# Mutating a minibinder against Cmr5

The target was the CRISPR type III-B/RAMP module-associated protein Cmr5 from a Thermoprotei archaeon.

Target sequence: MSRPLIRMIEREEKGINIKENVKEIALLLSNYLDYFTPERYTYTKHGIMGPVGKLLGAMEGMRFKSKEALLGYIINIHNNTSLTKISPEAEKLLEDALDKLISLRSKVSDRTWLRIIRELDYAVYFNRISIILEKVEKKKQSEGE

Starting binder sequence: DKRRTRLLRKIVILIREISDIADGMSSVSPDFLREAVKKLWKVAKKANDPDELKEILKVLGALLDVVRDIKDDDDGDDVEVFVRRR

Here is the predicted structure of the unmutated complex.
Amino acid sequence: MSRPLIRMIEREEKGINIKENVKEIALLLSNYLDYFTPERYTYTKHGIMGPVGKLLGAMEGMRFKSKEALLGYIINIHNNTSLTKISPEAEKLLEDALDKLISLRSKVSDRTWLRIIRELDYAVYFNRISIILEKVEKKKQSEGE
Amino acid sequence: DKRRTRLLRKIVILIREISDIADGMSSVSPDFLREAVKKLWKVAKKANDPDELKEILKVLGALLDVVRDIKDDDDGDDVEVFVRRR
């Protein structure tokens, strides 16, 4: 592959803070997962990611023609794989994340989009590990009171 | 306790391996990864129960698997823009 082509793609996306956008979206999706209560927890990536894995897979392929259709798809997965129905707070977190993803999609190349989705997939997973460990630590402190 | 010390040594080895790979990465995920590893070590230092330390080892193993997948992806050529499979 030609090096001039790689530099041209990078220039076309100059001025978009990809790193900061990925961080913001990862935090929204991670916060959404606070409202997801699966029947079983595991530390595997698929177990930790819950419905977010399906969301990112759908965004990677751009399989849905509207935000509303995609949101409905993810909410349906949430409700069918959780112990409880999605709350308005959780739905808003999903919607805010989707708004940012859709906006970002229009501003980047297909190549950059695939990299963004991959980075989000990993960033959410790592962040959720941190959050779960923090909750376990706080629970131990409360029980020690 | 000899079991606790042995398990903690294994944990340190895994943390070092994960950290070495993370230092070579240029994406946003290393910041989140470093935070996760820091919290795992904090929990490990307080743990007296070998079963608790074994669970921490399982989490570190899962993190290492993911980190190795990221490294393989970062080492790849970007010419395959439309490939969505690992």

Every structure and outcome described here came from a computational prediction rather than an experiment.

## Trial 1: A62D

A62D was expected to leave the strength of the complex about unchanged. On binder helix 3, A62 had grazed target Y43 and Y125, and the aspartate grazed only Y125. The binder shifted, its V43 gaining target L133 while its V66 lost target K45 and Y125 and its D73 lost a hydrogen bond to target Y122. The starting design remained the current lead.

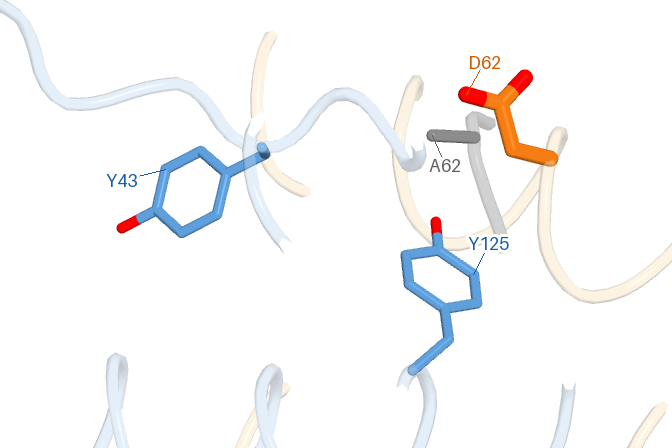
A62D beside target Y43 and Y125, with the old side chain gray, the new one orange and target residues blue. These views use one predicted model apiece and draw its polar contacts as dashes; the discussion ignores those that don't recur across predictions.

## Trial 2: I70A

For the I70A variant, predicted affinity rose sharply. On helix 3, I70 had rested against target Y122 and F126, whereas alanine touched only Y122. In a shifted pose, binder V67 took up contact with F126 and binder D77 formed a salt bridge with target R118. Removing bulk may have let the helix settle better against these aromatic rings. This variant became the current lead.

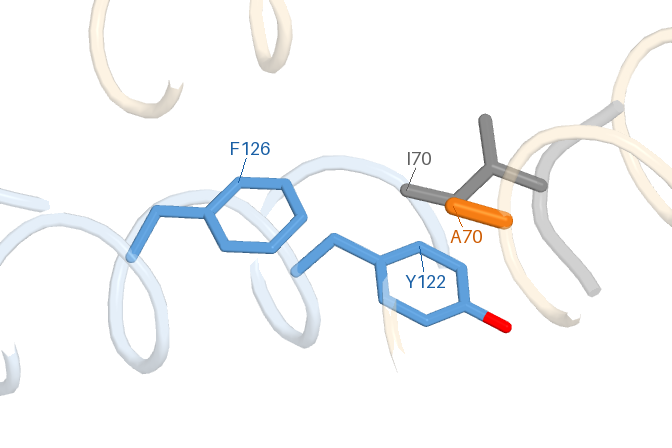
I70A with target Y122 and F126.

## Trial 3: F32A

Under F32A, modelled affinity held steady. The ring of F32, on helix 2, had spanned target K23, A26, A123 and N127, while alanine met only target F126. As the binder shifted, its K39 and V43 reached target L133 and its K42 reached target E137, possibly offsetting the loss. The mutation was not kept.

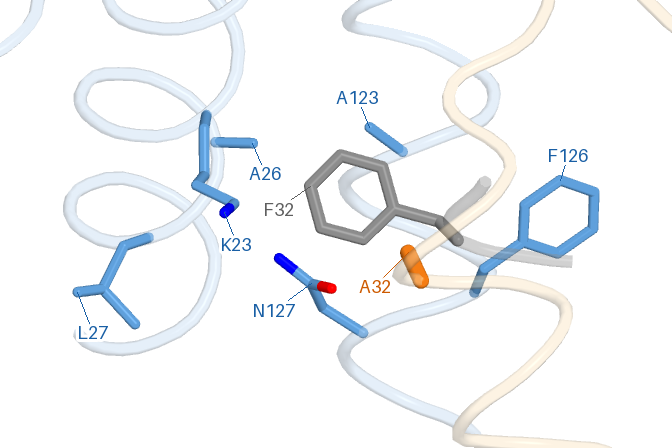
F32A among target K23, A26, L27, A123, F126 and N127.

## Trial 4: S29E

The binder with S29E roughly matched the current lead in predicted binding. On helix 2, serine had lain against target F126, but glutamate only brushed target K19. The pose moved, costing binder S27 and V28 some packing while binder K39 and K46 gained contacts farther along the helix. Serine was retained.

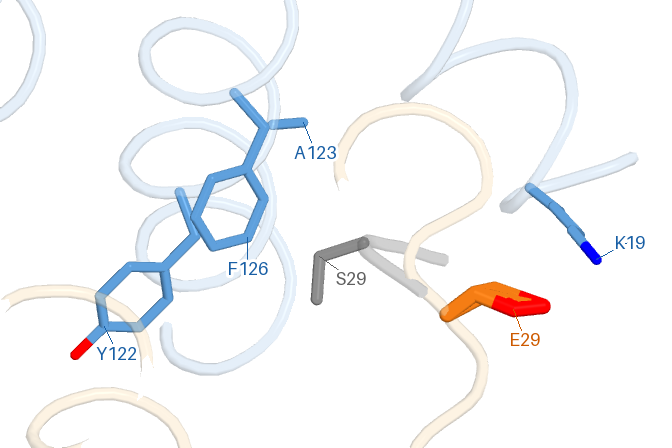
S29E near target K19, Y122, A123 and F126.

## Trial 5: E35D+V59I

The E35D+V59I variant was predicted to gain affinity. On helix 2, E35 had hardly reached target S130, whereas the shorter aspartate hydrogen-bonded to it. On helix 3, isoleucine kept valine's contacts with target Y43 and I129 but gave up L133. Either the polar contact or a different hydrophobic fit could have helped, as neither mutation was tried alone. Both joined I70A in the current lead.

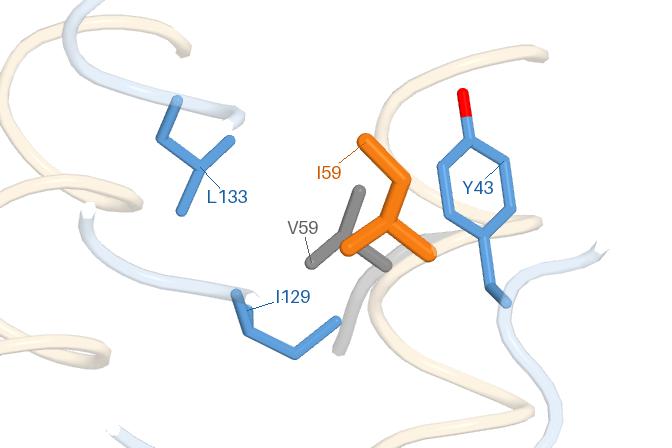
V59I with target Y43, I129 and L133.

## Trial 6: A62D+R84E

Introducing A62D+R84E brought a decline in computed binding. Binder A62 now sat against target Y43, and aspartate only skimmed that ring and target T44 and Y125. Binder E55 also lost its packing and hydrogen bond with Y43. Position 84, late in helix 3, had no lasting contact in either form. Disturbance around Y43 was a plausible cause, although A62D alone had been neutral in the starting design. The pair was dropped.

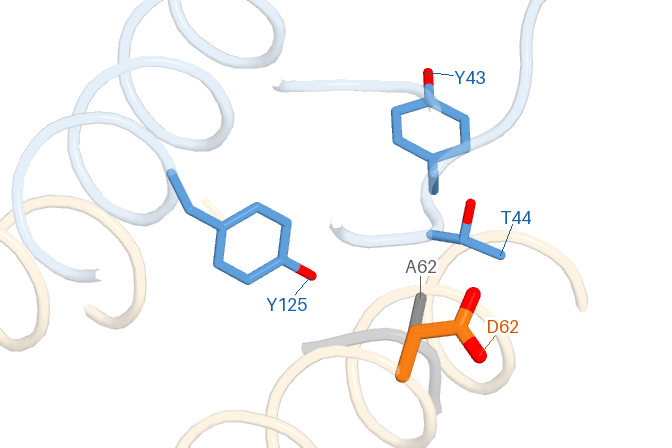
A62D near target Y43, T44 and Y125.

## Trial 7: S27E+F32A

S27E+F32A was expected to weaken the complex greatly. In the loop before helix 2, S27 had grazed target E119, and glutamate grazed both E119 and target K19. Trimming binder F32 removed contacts with target A26, A123 and N127, leaving only F126. F32A had been tolerated in an earlier lead, so suspicion fell on the glutamate or the combination. Neither was kept.

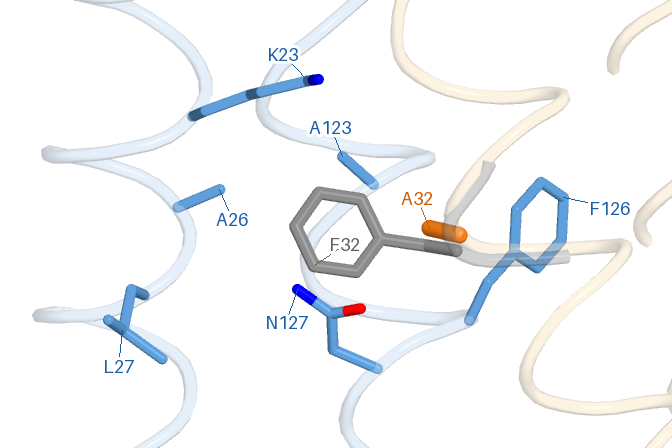
F32A with target K23, A26, L27, A123, F126 and N127.

## Trial 8: L63M

For L63M, predicted affinity stayed level with the current lead. This helix 3 position exchanged target F126 for I129, suggesting that another hydrophobic side chain could find a comparable fit on the same patch. Elsewhere, binder D31 lost its salt bridge to target K23, and binder D74 approached the like-charged target E119. Leucine stayed.

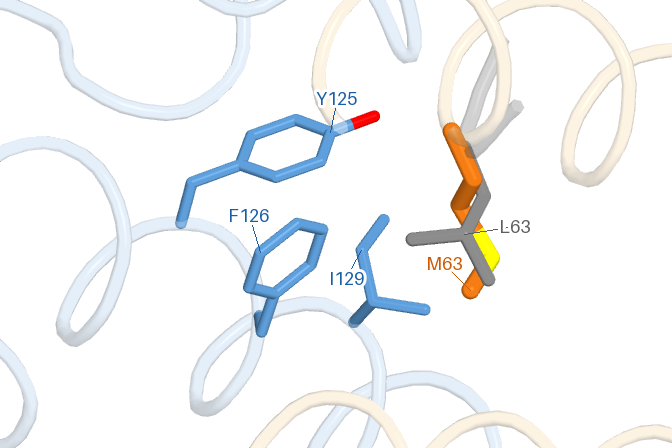
L63M beside target Y125, F126 and I129.

## Trial 9: S26Q+V28I

Under S26Q+V28I, computed affinity scarcely moved. Loop residue S26 had no stable partner, and glutamine only brushed target R115. At the start of helix 2, isoleucine preserved valine's packing with target K19 and V22, lost K23 and met E119 through a backbone hydrogen bond. The two branched side chains seemed to do similar work, and the current lead was unchanged.

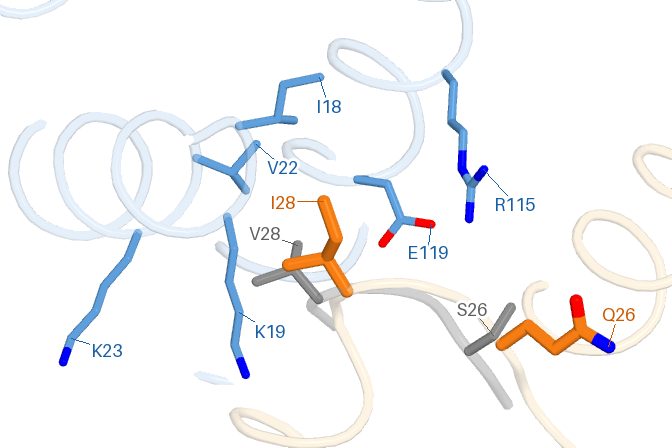
V28I and S26Q with target I18, K19, V22, K23, R115 and E119.

## Trial 10: S29W+V67I

The binder with S29W+V67I was modelled to bind about as well as the current lead. In a shifted pose, tryptophan kept serine's contacts with target Y122, A123 and F126, adding packing and a backbone hydrogen bond with E119. On helix 3, isoleucine leaned on target F126 as valine had. The extra bulk fitted without evident benefit, and neither mutation was adopted.

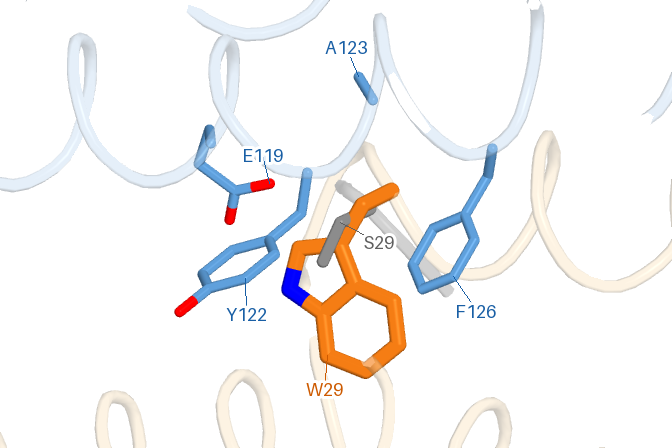
S29W with target E119, Y122, A123 and F126.

## Trial 11: L40A+R84E

The L40A+R84E variant gained predicted affinity. On helix 2, alanine still touched target L133, as leucine had, and binder position 84 still lacked a steady partner. Binder E52, I59 and L63 gained contacts with target V136, L133 and I129, respectively, while binder D35 and K39 lost hydrogen bonds to target S130.

A smaller residue at 40 may have let helix 3 sit more snugly, but a longer-range effect of the charge reversal could not be excluded. Both mutations entered the current lead.

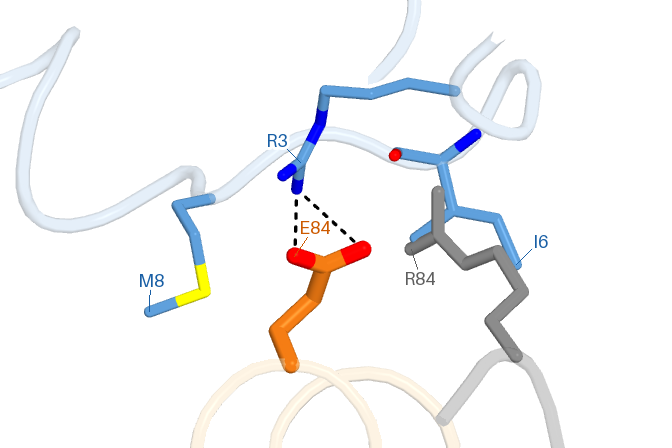
R84E with target R3, I6 and M8, the old binder laid onto the new pose.

## Trial 12: V28Y

Introducing V28Y produced no real shift in modelled binding. Tyrosine traded valine's contacts with target K19 and V22 for I18, while keeping the packing and backbone hydrogen bond with target E119. The position appeared to accept hydrophobic side chains of several sizes. Valine was retained.

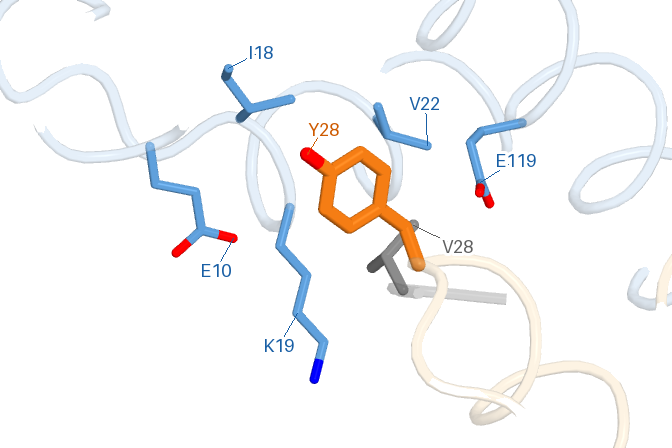
V28Y near target E10, I18, K19, V22 and E119.

## Trial 13: L33S+N48R

L33S+N48R was expected to weaken the complex. On helix 2, serine still touched target F126, though a small polar group probably covered the ring less well than leucine. Loop residue N48 had grazed target K140, whereas arginine found no steady partner, and binder E52 lost its salt bridge to that lysine. Either mutation could have been responsible, and both were discarded.

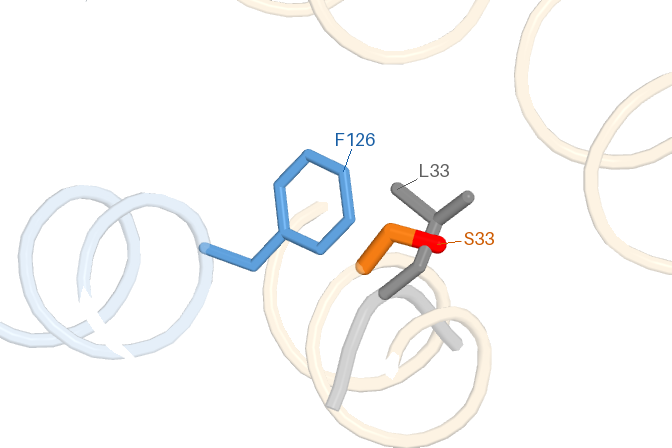
L33S beside target F126.

## Trial 14: S27E+L33S

For S27E+L33S, predicted affinity fell steeply. Where binder S27 had only skimmed target E119, glutamate pressed against it, bringing like charges together. Binder position 33 again offered serine instead of leucine to target F126. Repulsion may have compounded poorer hydrophobic packing, though the two were not separated. The current lead stood.

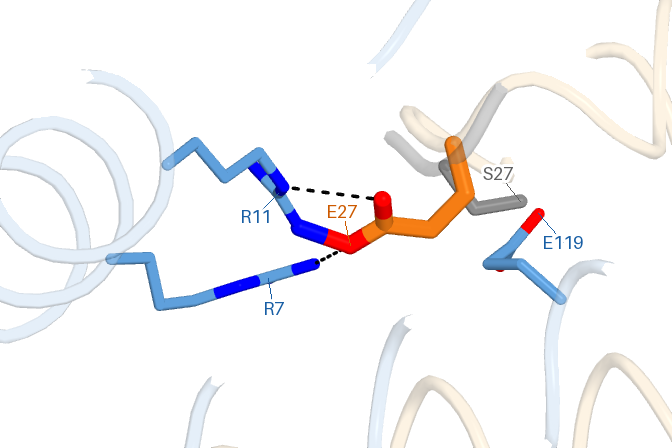
S27E with target R7, R11 and E119.

## Trial 15: S27E+L63M

Under S27E+L63M, computed affinity went down. The pose shifted, and binder E27 left serine's light contact with target E119 for a salt bridge with target K19, while binder D31 lost its own bridge to that lysine. Binder M63 kept target I129 but lost F126.

Since L63M had been neutral in an earlier lead, S27E was the likelier cause, though repulsion from E119 could not explain every result at this position. Neither mutation was kept.

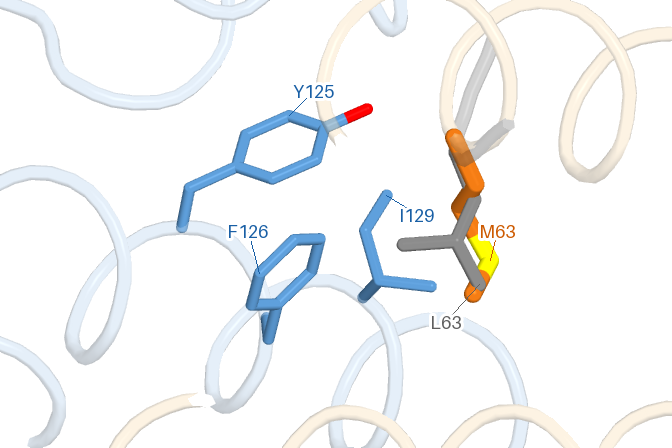
L63M with target Y125, F126 and I129.

## Trial 16: I56L+V81D

The binder with I56L+V81D fell far short of the current lead in predicted binding. On helix 3, position 56 moved from target L133 to I129, and position 81 went from grazing target R111 to grazing target K54. The whole binder sat differently, so these local contacts did not reveal which mutation was costly. The pair was dropped.

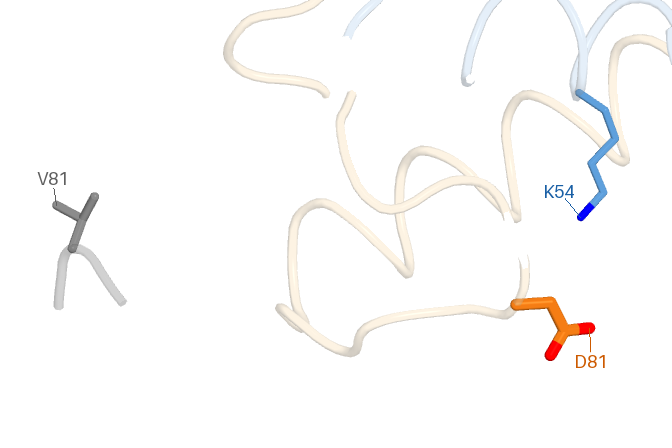
V81D near target K54, the old binder laid onto the new pose.

## Trial 17: E80W

The E80W variant was predicted to lose a great deal of affinity. Late in helix 3, E80 had lain against target R111 and formed a salt bridge with it. Tryptophan could not supply that charge, and it met target Y122 in a different binding pose. The acidic side chain probably helped to anchor this end of the helix, and it was retained.

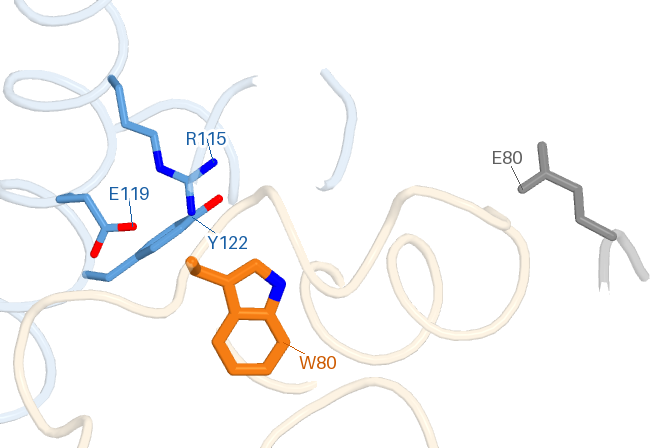
E80W with target R115, E119 and Y122, the old binder laid onto the new pose.

## Trial 18: A47M+E84D

Introducing A47M+E84D left modelled binding about the same. Loop residue A47 had brushed target K140, and methionine added only a light touch on target V136, which binder E52 no longer packed against. Binder position 84 stayed acidic and without a steady contact. Both sites appeared peripheral, and neither mutation was adopted.

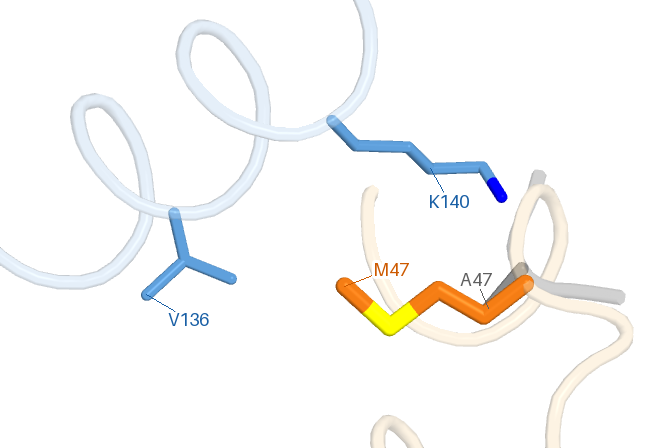
A47M near target V136 and K140.

## The final design

The best design carried E35D+L40A+V59I+I70A+R84E. Its predicted binding was far better than the starting binder's, and its interface was modelled with confidence.

Final binder sequence: DKRRTRLLRKIVILIREISDIADGMSSVSPDFLRDAVKKAWKVAKKANDPDELKEILKILGALLDVVRDAKDDDDGDDVEVFVERR

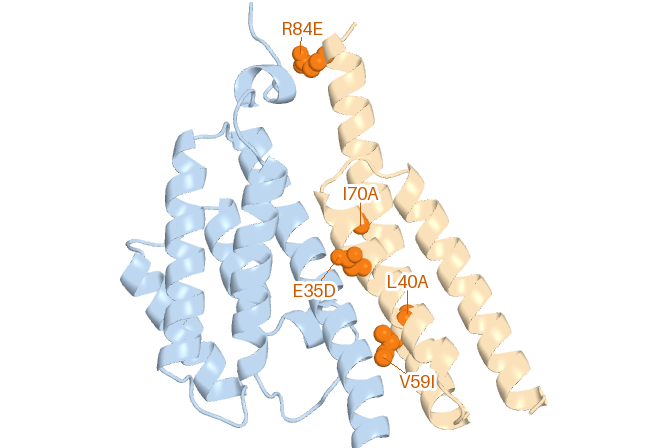
The whole final complex, with the target pale blue, the binder pale orange and side chains that differ from the start as orange spheres.

## What this target wants from a binder

The predictions favored a largely hydrophobic face across binder helices 2 and 3. Binder L33, L63 and V67 covered target F126, binder I59 reached target Y43, I129 and L133, and binder V66 met target Y122 and Y125. Small residues also belonged on this face. Alanine at 70, against target Y122, gave the clearest predicted gain, and alanine at 40, against target L133, was part of a favorable pair. Added bulk at binder positions 28, 29, 47 and 67 brought no evident advantage.

Around that face, the predictions favored complementary charges. Acidic binder D73, D77 and E80 faced the patch formed by target R111, R115 and R118, while binder D31, K46 and E52 paired with target K19, E137 and K140, respectively.

The predictions argued most directly against replacing binder E80 with tryptophan. They also disfavored every variant with glutamate at 27 or serine at 33, though neither was tried alone, as well as the I56L+V81D pair. F32A and A62D were tolerated singly in earlier designs but later appeared in unfavorable pairs, leaving phenylalanine at 32 and alanine at 62 as the safer predicted choices.